Biochemist: Which surface does this nanobody cover on its target, the acid stress-induced BolA-like protein IbaG/YrbA from Actinomycetota?

The target sequence is: MATSEELKQRIETAIPGSSAQVTGDDGHHFEAVVVAPQFEGMSRIAQHRLVYDVFEGELGGRIHALSLQTKAPARTSS

The starting nanobody is: EVQLQASGGGLVQAGGSLRLSCAASRSLSDFDFMGWYRQAPGKQRELVASIDDEDETEYPDSVKGRFAISRDNAENTVYLQMNSLKPEDTAVYYCNTVTYYGRKFWGQGTQVTVSS

Folding the sequences together gives this model.
């Protein structure tokens, strides 16, 4: 059975420097908010594709549902 | 449980145009994004166009300016307009959709052949 902690670790391992907050209290429907510097300059489609590719072959099965919100990191220099 | 039916392929001379259609068996509002891919013999499948639920689009440089993706929510159909076709555009073209939960669905391929 997939867990939110497993999904978080897999996202953060596959996308170095990313931060994932994953929830899924029912173990079937997961939501992830993923912040990654790689998302800067990417379309929303490209951002979602990058994350979903981590779980290719598992979505709709072992991981029944995973909804995404993707963001580039906030600026810190100002 | 989602069926995608691609059509509109065929034989066309270089410089010509084709419009591909991909009819979905359910509302396009169920999908996070949709797209067209192609695969020529001996090559990897490649993305040629994608569109999201806000009509933002994405194209690789190889087709940018020549191909245009669009959708018609009333007809549950995604289109690919292909202009200024070249022999290197010859491939089997596949449409796909991805739900808001990450599940992917693929249509059958439609052959596009561009002769010189």
């Amino acid at each position: 059975m997939a867990t939110s902690e497993e999904l978080k670790q897999r996202i953060e391992t596959a996308i170095p420097g990313s931060s994932a907050q994953v929830t899924g209290d029912d173990g079937h429907h997961f939501e992830a908010v993923v912040v990654a510097p790689q998302f800067e300059g990417m379309s929303r489609i490209a951002q979602h594709r990058l994350v979903y590719d981590v779980f290719e072959g598992e979505l709709g099965g072992r991981i029944h549902a995973l909804s995404l919100q993707t963001k580039a990191p906030a600026r810190t220099s100002s | 449980e989602v069926q995608l039916q691609a059509s509109g392929g065929g034989l066309v001379q270089a410089g010509g145009s084709l419009r591909l259609s991909c009819a979905a068996s359910r509302s396009l509002s169920d999908f996070d994004f949709m797209g067209w891919y192609r695969q020529a013999p001996g090559k990897q499948r490649e993305l040629v166009a994608s569109i999201d639920d806000e009509d933002e689009t994405e194209y690789p440089d190889s087709v940018k300016g020549r191909f245009a993706i669009s959708r018609d929510n009333a007809e549950n159909t995604v289109y690919l307009q292909m202009n200024s076709l070249k022999p290197e555009d010859t491939a089997v073209y596949y449409c796909n959709t991805v739900t808001y939960y990450g599940r992917k669905f693929w249509g059958q391929g439609t052959q596009v052949t561009v002769s010189s």

Structural biologist: It covers a target helix running from Arg44 to Asp53, the loop after it, and a strand from Ala65 to Ser67. CDR1 and CDR2 meet the early part of the helix, while CDR3 reaches its far end, the loop and the strand. Numbering is sequential along each chain, without an antibody scheme. All structures and binding effects here are computed, so treat them as plausible estimates that have not been measured.

Biochemist: Call the best design at each point the parent. What does I51R+Y101I+G102F do to the starting one?

Structural biologist: Computed binding goes down sharply. In the parent's CDR3, Tyr101 rests against target Ala65 and Ser67 and pairs its backbone with Leu66, while binder Gly102 makes a backbone hydrogen bond to target Tyr52. Binder Ile51 only grazes the helix. The variant cannot be placed reliably, so crowding by the new phenylalanine is just one possible cause.

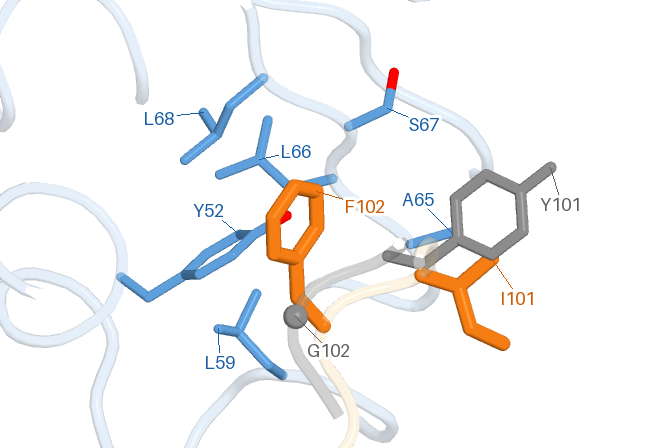
G102F and Y101I are overlaid on the parent's pose near target Tyr52, Leu66 and Ser67, with old side chains gray, new ones orange and target residues blue. Here and below, any dashes link polar atoms that lie close in one sampled model; the description keeps to bonds found in a majority of the models.

Biochemist: What about D32E+I51M+K104P?

Structural biologist: It is a far poorer predicted binder, with no dependable pose. Binder Asp32 normally forms a salt bridge with target Arg44 and a hydrogen bond to His48, and binder Lys104 pairs with target Asp53 and Glu56. Proline removes that positive charge and constrains CDR3, which may matter more than the two conservative mutations.

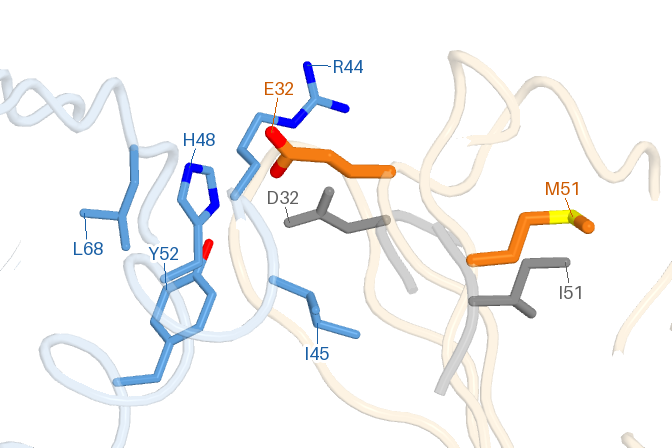
D32E and I51M are shown with target Arg44, Ile45 and His48.

Biochemist: And S50I+T99M?

Structural biologist: That pair is predicted to be very harmful. The parent's Ser50, in CDR2, lies against target Ile45, while its Thr99 only brushes target Tyr52. A branched isoleucine may not fit where serine does, though the variant's placement is too uncertain to tell.

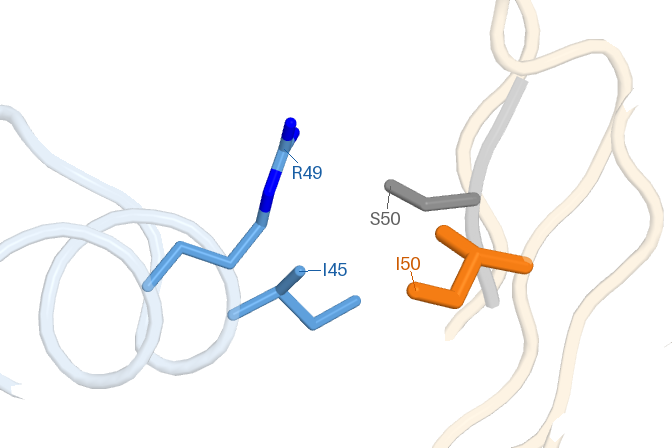
S50I is shown beside target Ile45 and Arg49.

Biochemist: How does D52N+Y100H fare?

Structural biologist: Computed binding goes up, and this becomes the parent. Binder Asn52 stays against target Ile45 but gives up the aspartate's salt bridge to Arg44. Binder His100 keeps the backbone hydrogen bond to target Tyr52, and binder Phe33 gains contact with target Arg49. A subtle reseating on the helix may outweigh the lost charge pair, but neither mutation can be credited alone.

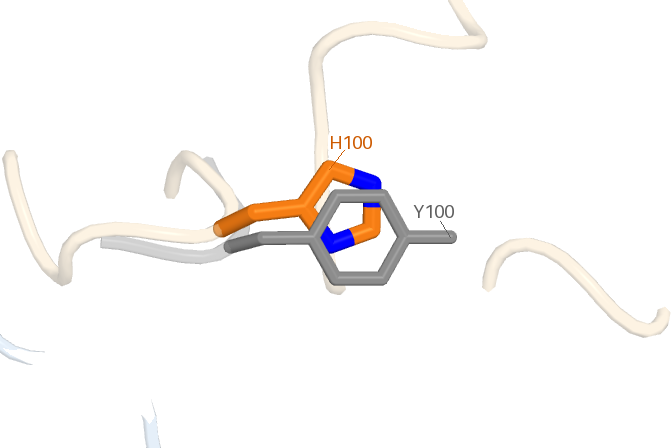
Y100H is shown with no target residue near enough to be drawn.

Biochemist: From there, what happens with D32I+N52Q+Y101T?

Structural biologist: Computed binding falls steeply, and no convincing complex emerges. Isoleucine cannot reproduce the side-chain hydrogen bond from binder Asp32 to target His48. Glutamine lengthens the residue beside target Ile45, and threonine removes the ring lying on the target strand. Any of these could contribute.

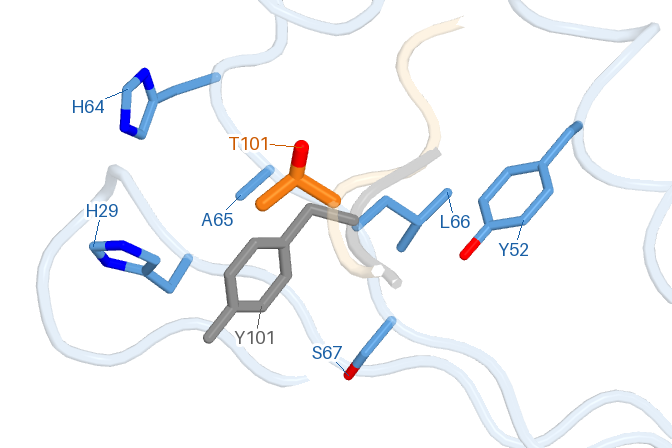
Y101T is overlaid on the parent's pose near target Ala65, Leu66 and Ser67.

Biochemist: What does I51V+N52L+G102R give?

Structural biologist: A much poorer predicted binder, whose position is unresolved. The parent's Gly102 lightly touches target Tyr52, Leu59 and Leu66, a largely nonpolar patch that probably suits a long, charged arginine badly. The two CDR2 mutations also alter the surface facing target Ile45.

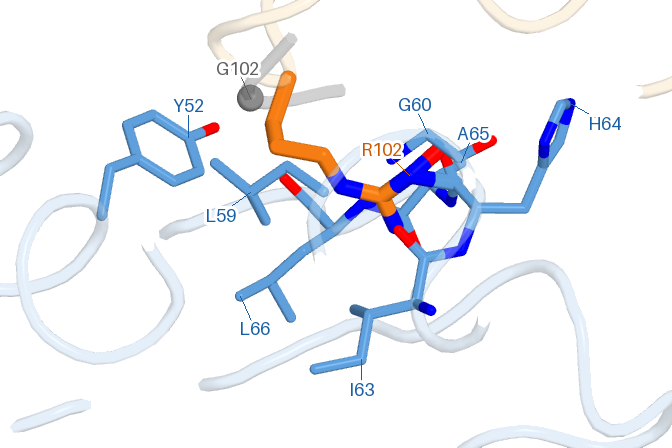
G102R is shown among target Tyr52, Leu59 and Leu66.

Biochemist: And S50N+E56Q+G102A?

Structural biologist: The combination is predicted to be strongly harmful, although it still has a modelled pose. Binder Asn50 stays on target Ile45 but loses serine's hydrogen bond to Arg49, and binder position 56 remains peripheral. Binder Ala102 now presses against target Tyr52, Leu59 and Leu66. Target Tyr52 loses its hydrogen bond with binder His100 and gains one with binder Asp32. Even an added methyl may disturb the fit there, though the lost bond to Arg49 is another candidate.

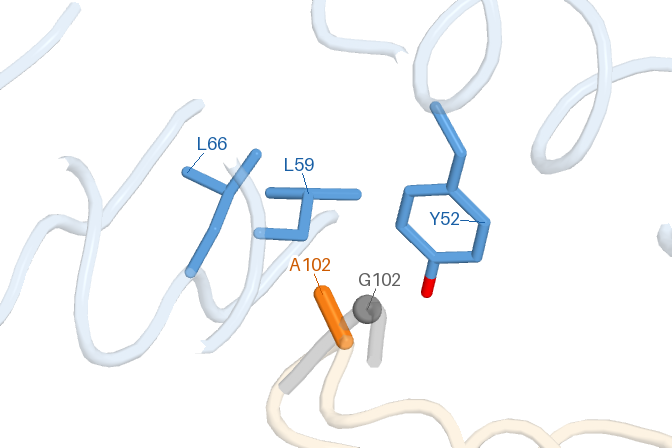
G102A is shown with target Tyr52, Leu59 and Leu66.

Biochemist: What is the effect of F33G+R103E+K104E?

Structural biologist: Computed binding drops a long way, leaving no trustworthy pose. Glycine deletes the CDR1 ring that covers target Ile45, Arg49 and Tyr52. In CDR3, Arg103 normally rests on target Gly60, and reversing its charge along with that of Lys104 probably repels target Asp53 and Glu56.

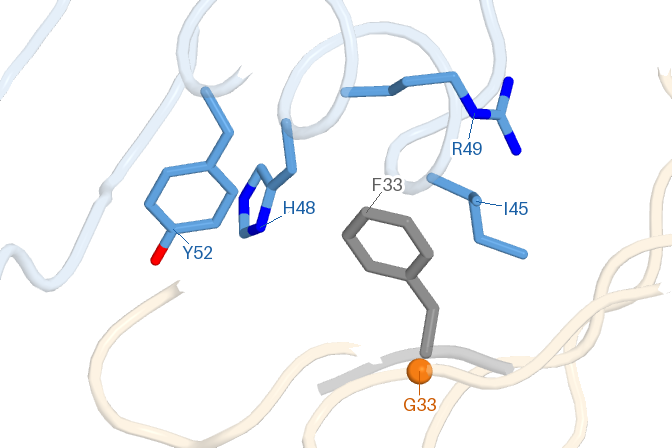
F33G is overlaid on the parent's pose near target Ile45, Arg49 and Tyr52.

Biochemist: How about F33Y+D53E+E58D?

Structural biologist: This set is predicted to be helpful and is carried forward in the new parent. Binder Tyr33 keeps an aromatic ring over target Ile45, Arg49 and Tyr52. Binder position 53 has no stable contact before or after. At binder position 58, the shorter aspartate trades a salt bridge with target Arg49 for close contact and a hydrogen bond with Ser43. That may fit the start of the helix better, but the mutations are not separated.

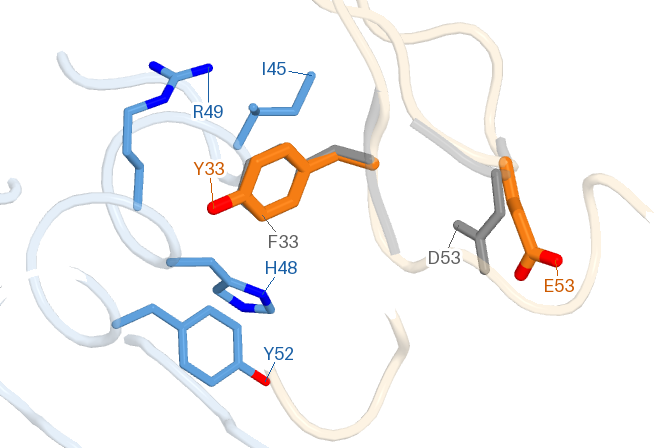
F33Y and D53E are shown with target Ile45, His48, Arg49 and Tyr52.

Biochemist: What does S50Y+E56L do to that parent?

Structural biologist: It makes a far poorer predicted binder with no settled orientation. Tyrosine is probably too bulky where binder Ser50 meets target Ile45 and Arg49. Binder Glu56 now lies against target Ser43 and hydrogen-bonds to the Arg44 backbone, a bond that leucine's side chain cannot make.

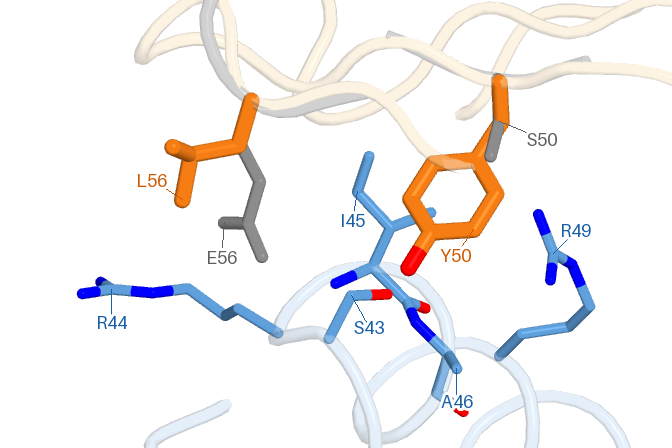
S50Y and E56L are overlaid on the parent's pose near target Ser43, Arg44, Ile45 and Arg49.

Biochemist: And N52W+D58M?

Structural biologist: Computed binding goes down heavily. Tryptophan puts a large ring where binder Asn52 fits against target Ile45, and methionine lacks the carboxylate that bonds to target Ser43. Crowding and lost polarity are both plausible, but there is no reliable complex to confirm either.

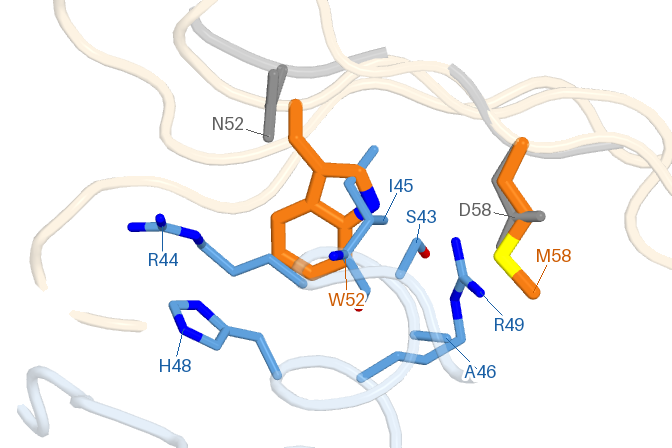
N52W and D58M are overlaid on the parent's pose near target Ser43, Arg44 and Ile45.

Biochemist: What comes of D32L+Y33R?

Structural biologist: These CDR1 mutations are predicted to be very harmful together, and the docking becomes uncertain. Leucine forfeits the hydrogen bond to target His48. Arginine replaces the aromatic cover on the helix with a positive charge near target Arg49, which could repel it.

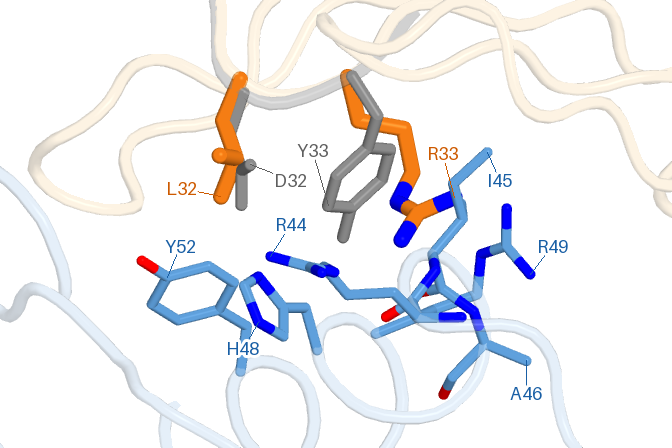
Y33R and D32L are overlaid on the parent's pose near target His48, Arg49 and Tyr52.

Biochemist: How does D32H+D58V+K104Y compare?

Structural biologist: It is a much poorer predicted binder and cannot be positioned with confidence. The replaced residues make polar links across the site: binder Asp32 to target His48, binder Asp58 to target Ser43, and binder Lys104 to target Asp53 and Glu56. Removing their charges may loosen both ends of the interface.

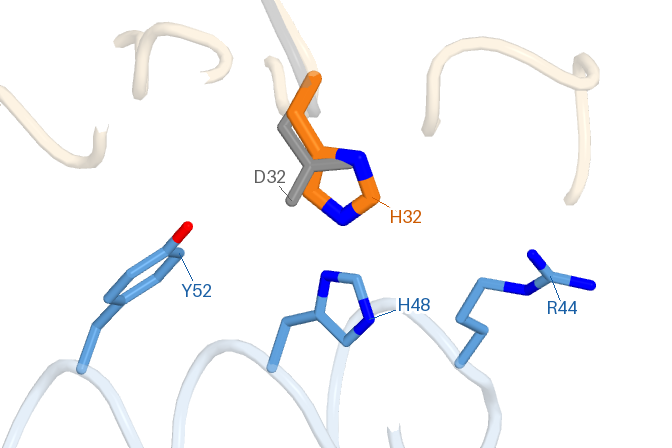
D32H is overlaid on the parent's pose near target Arg44, His48 and Tyr52.

Biochemist: What about Y33N+I51L+Y101V?

Structural biologist: Computed binding is far lower, with no clear pose. Binder Ile51 hardly meets the target, so I suspect the loss of the rings on the helix and strand. Valine could in principle keep the backbone bond to target Leu66, but offers less surface to Ala65 and Ser67.

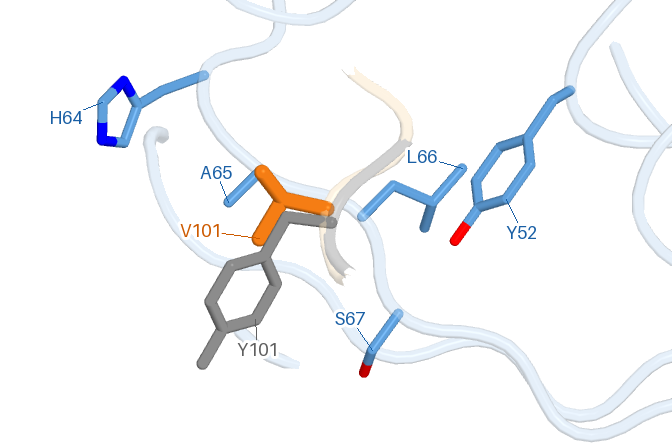
Y101V is overlaid on the parent's pose beside target Ala65, Leu66 and Ser67.

Biochemist: And E56D+V98I+K104Q?

Structural biologist: Modest as they look, together they are predicted to be severely harmful. A shorter acid at binder position 56 may miss the target Arg44 backbone, isoleucine adds bulk where binder Val98 meets target Tyr52, and glutamine cannot form lysine's salt bridges. Without a credible pose, these explanations remain inferences.

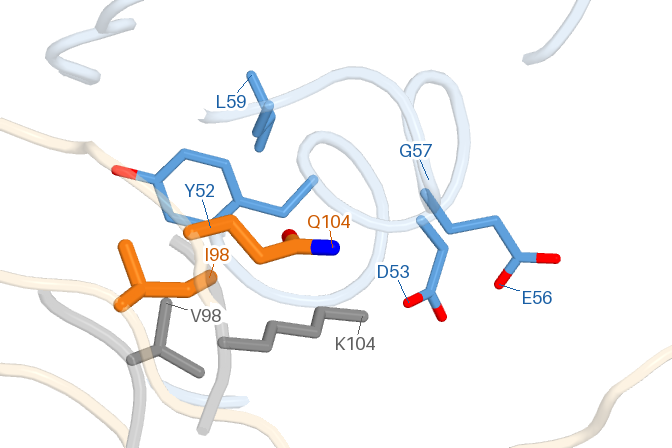
K104Q and V98I are shown with target Tyr52, Asp53 and Glu56.

Biochemist: What happens with Y33E+S50G+N52D?

Structural biologist: Computed binding goes down, though less drastically. Binder Glu33 forms a salt bridge with target Arg49 and binder Asp52 regains one with target Arg44, both still touching Ile45. However, the ring's contact with target Tyr52 disappears, and binder Gly50 loses the bond to Arg49 and only skims Ile45. The added charge pairs apparently do not make up for the lost fit.

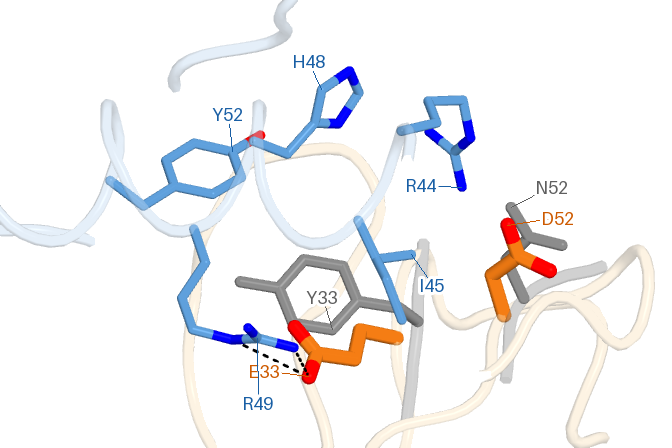
Y33E and N52D are shown with target Arg44, Ile45, Arg49 and Tyr52.

Biochemist: How does E54T+G102T do?

Structural biologist: It is a far poorer predicted binder, lacking a well-defined complex. Binder Glu54, in CDR2, normally pairs with target Arg44, and threonine removes its charge. The other threonine may crowd target Tyr52, Leu59 and Leu66.

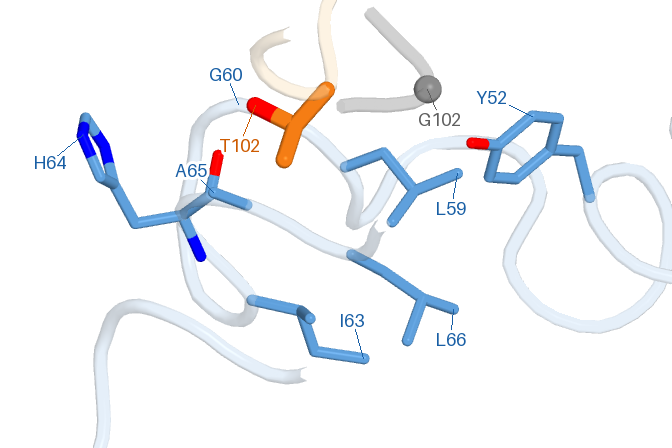
G102T is overlaid on the parent's pose among target Tyr52, Leu59 and Leu66.

Biochemist: And D58E+T99P+G102L?

Structural biologist: Computed binding falls sharply, and the placement is unreliable. Glutamate may disturb the contact with target Ser43, but earlier parents accommodate it. That makes me more suspicious of CDR3, where proline restricts the backbone near target Tyr52 and leucine adds bulk in place of glycine.

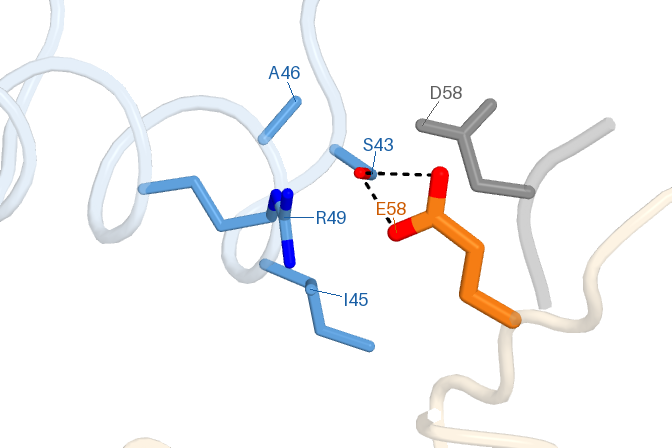
D58E is shown with target Ser43, Ile45, Ala46 and Arg49.

Biochemist: Which design comes out best overall?

Structural biologist: The one carrying F33Y+D52N+D53E+E58D+Y100H. It is a far better predicted binder than the start, although confidence in its modelled interface is only moderate.

Its sequence is: EVQLQASGGGLVQAGGSLRLSCAASRSLSDFDYMGWYRQAPGKQRELVASINEEDETDYPDSVKGRFAISRDNAENTVYLQMNSLKPEDTAVYYCNTVTHYGRKFWGQGTQVTVSS

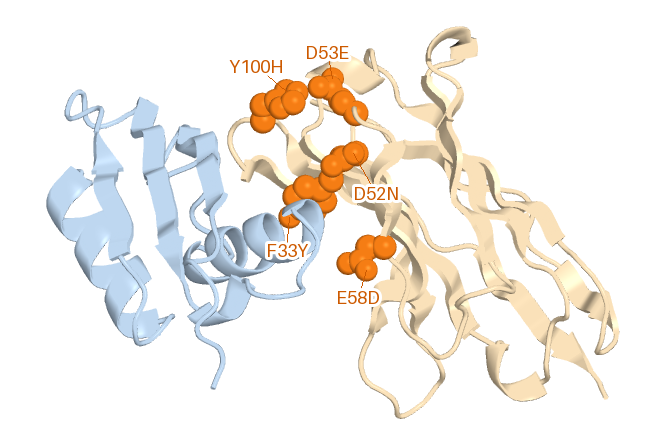
The whole final complex shows the target in pale blue and the binder in pale orange, with side chains that differ from the start as orange spheres.

Biochemist: So what does this target want from a binder?

Structural biologist: The predictions favor aromatic contacts surrounded by well-fitted polar groups. On the binder, that means Tyr33 over target Ile45, Arg49 and Tyr52, Val98 against that same target tyrosine, and Tyr101 along the target strand, its backbone bonded to Leu66. Binder His100 adds a backbone bond to target Tyr52, and binder Asp32 bonds to target His48.

In CDR2, they favor compact polar residues, Ser50, Asn52 and Asp58, around target Ser43, Ile45 and Arg49, with binder Glu54 and Glu56 reaching target Arg44. Framework Tyr37 and Leu47 also meet target Arg49. At the other end, binder Arg103 rests on target Gly60, and a positive Lys104 complements target Asp53 and Glu56.

They disfavor losing the rings at binder positions 33 and 101, enlarging positions 50 or 52, replacing Gly102, or removing the charge at 104. Extra salt bridges do not guarantee better predicted binding. Because every variant combines mutations, these preferences are inferred from patterns, and none is established for a single position.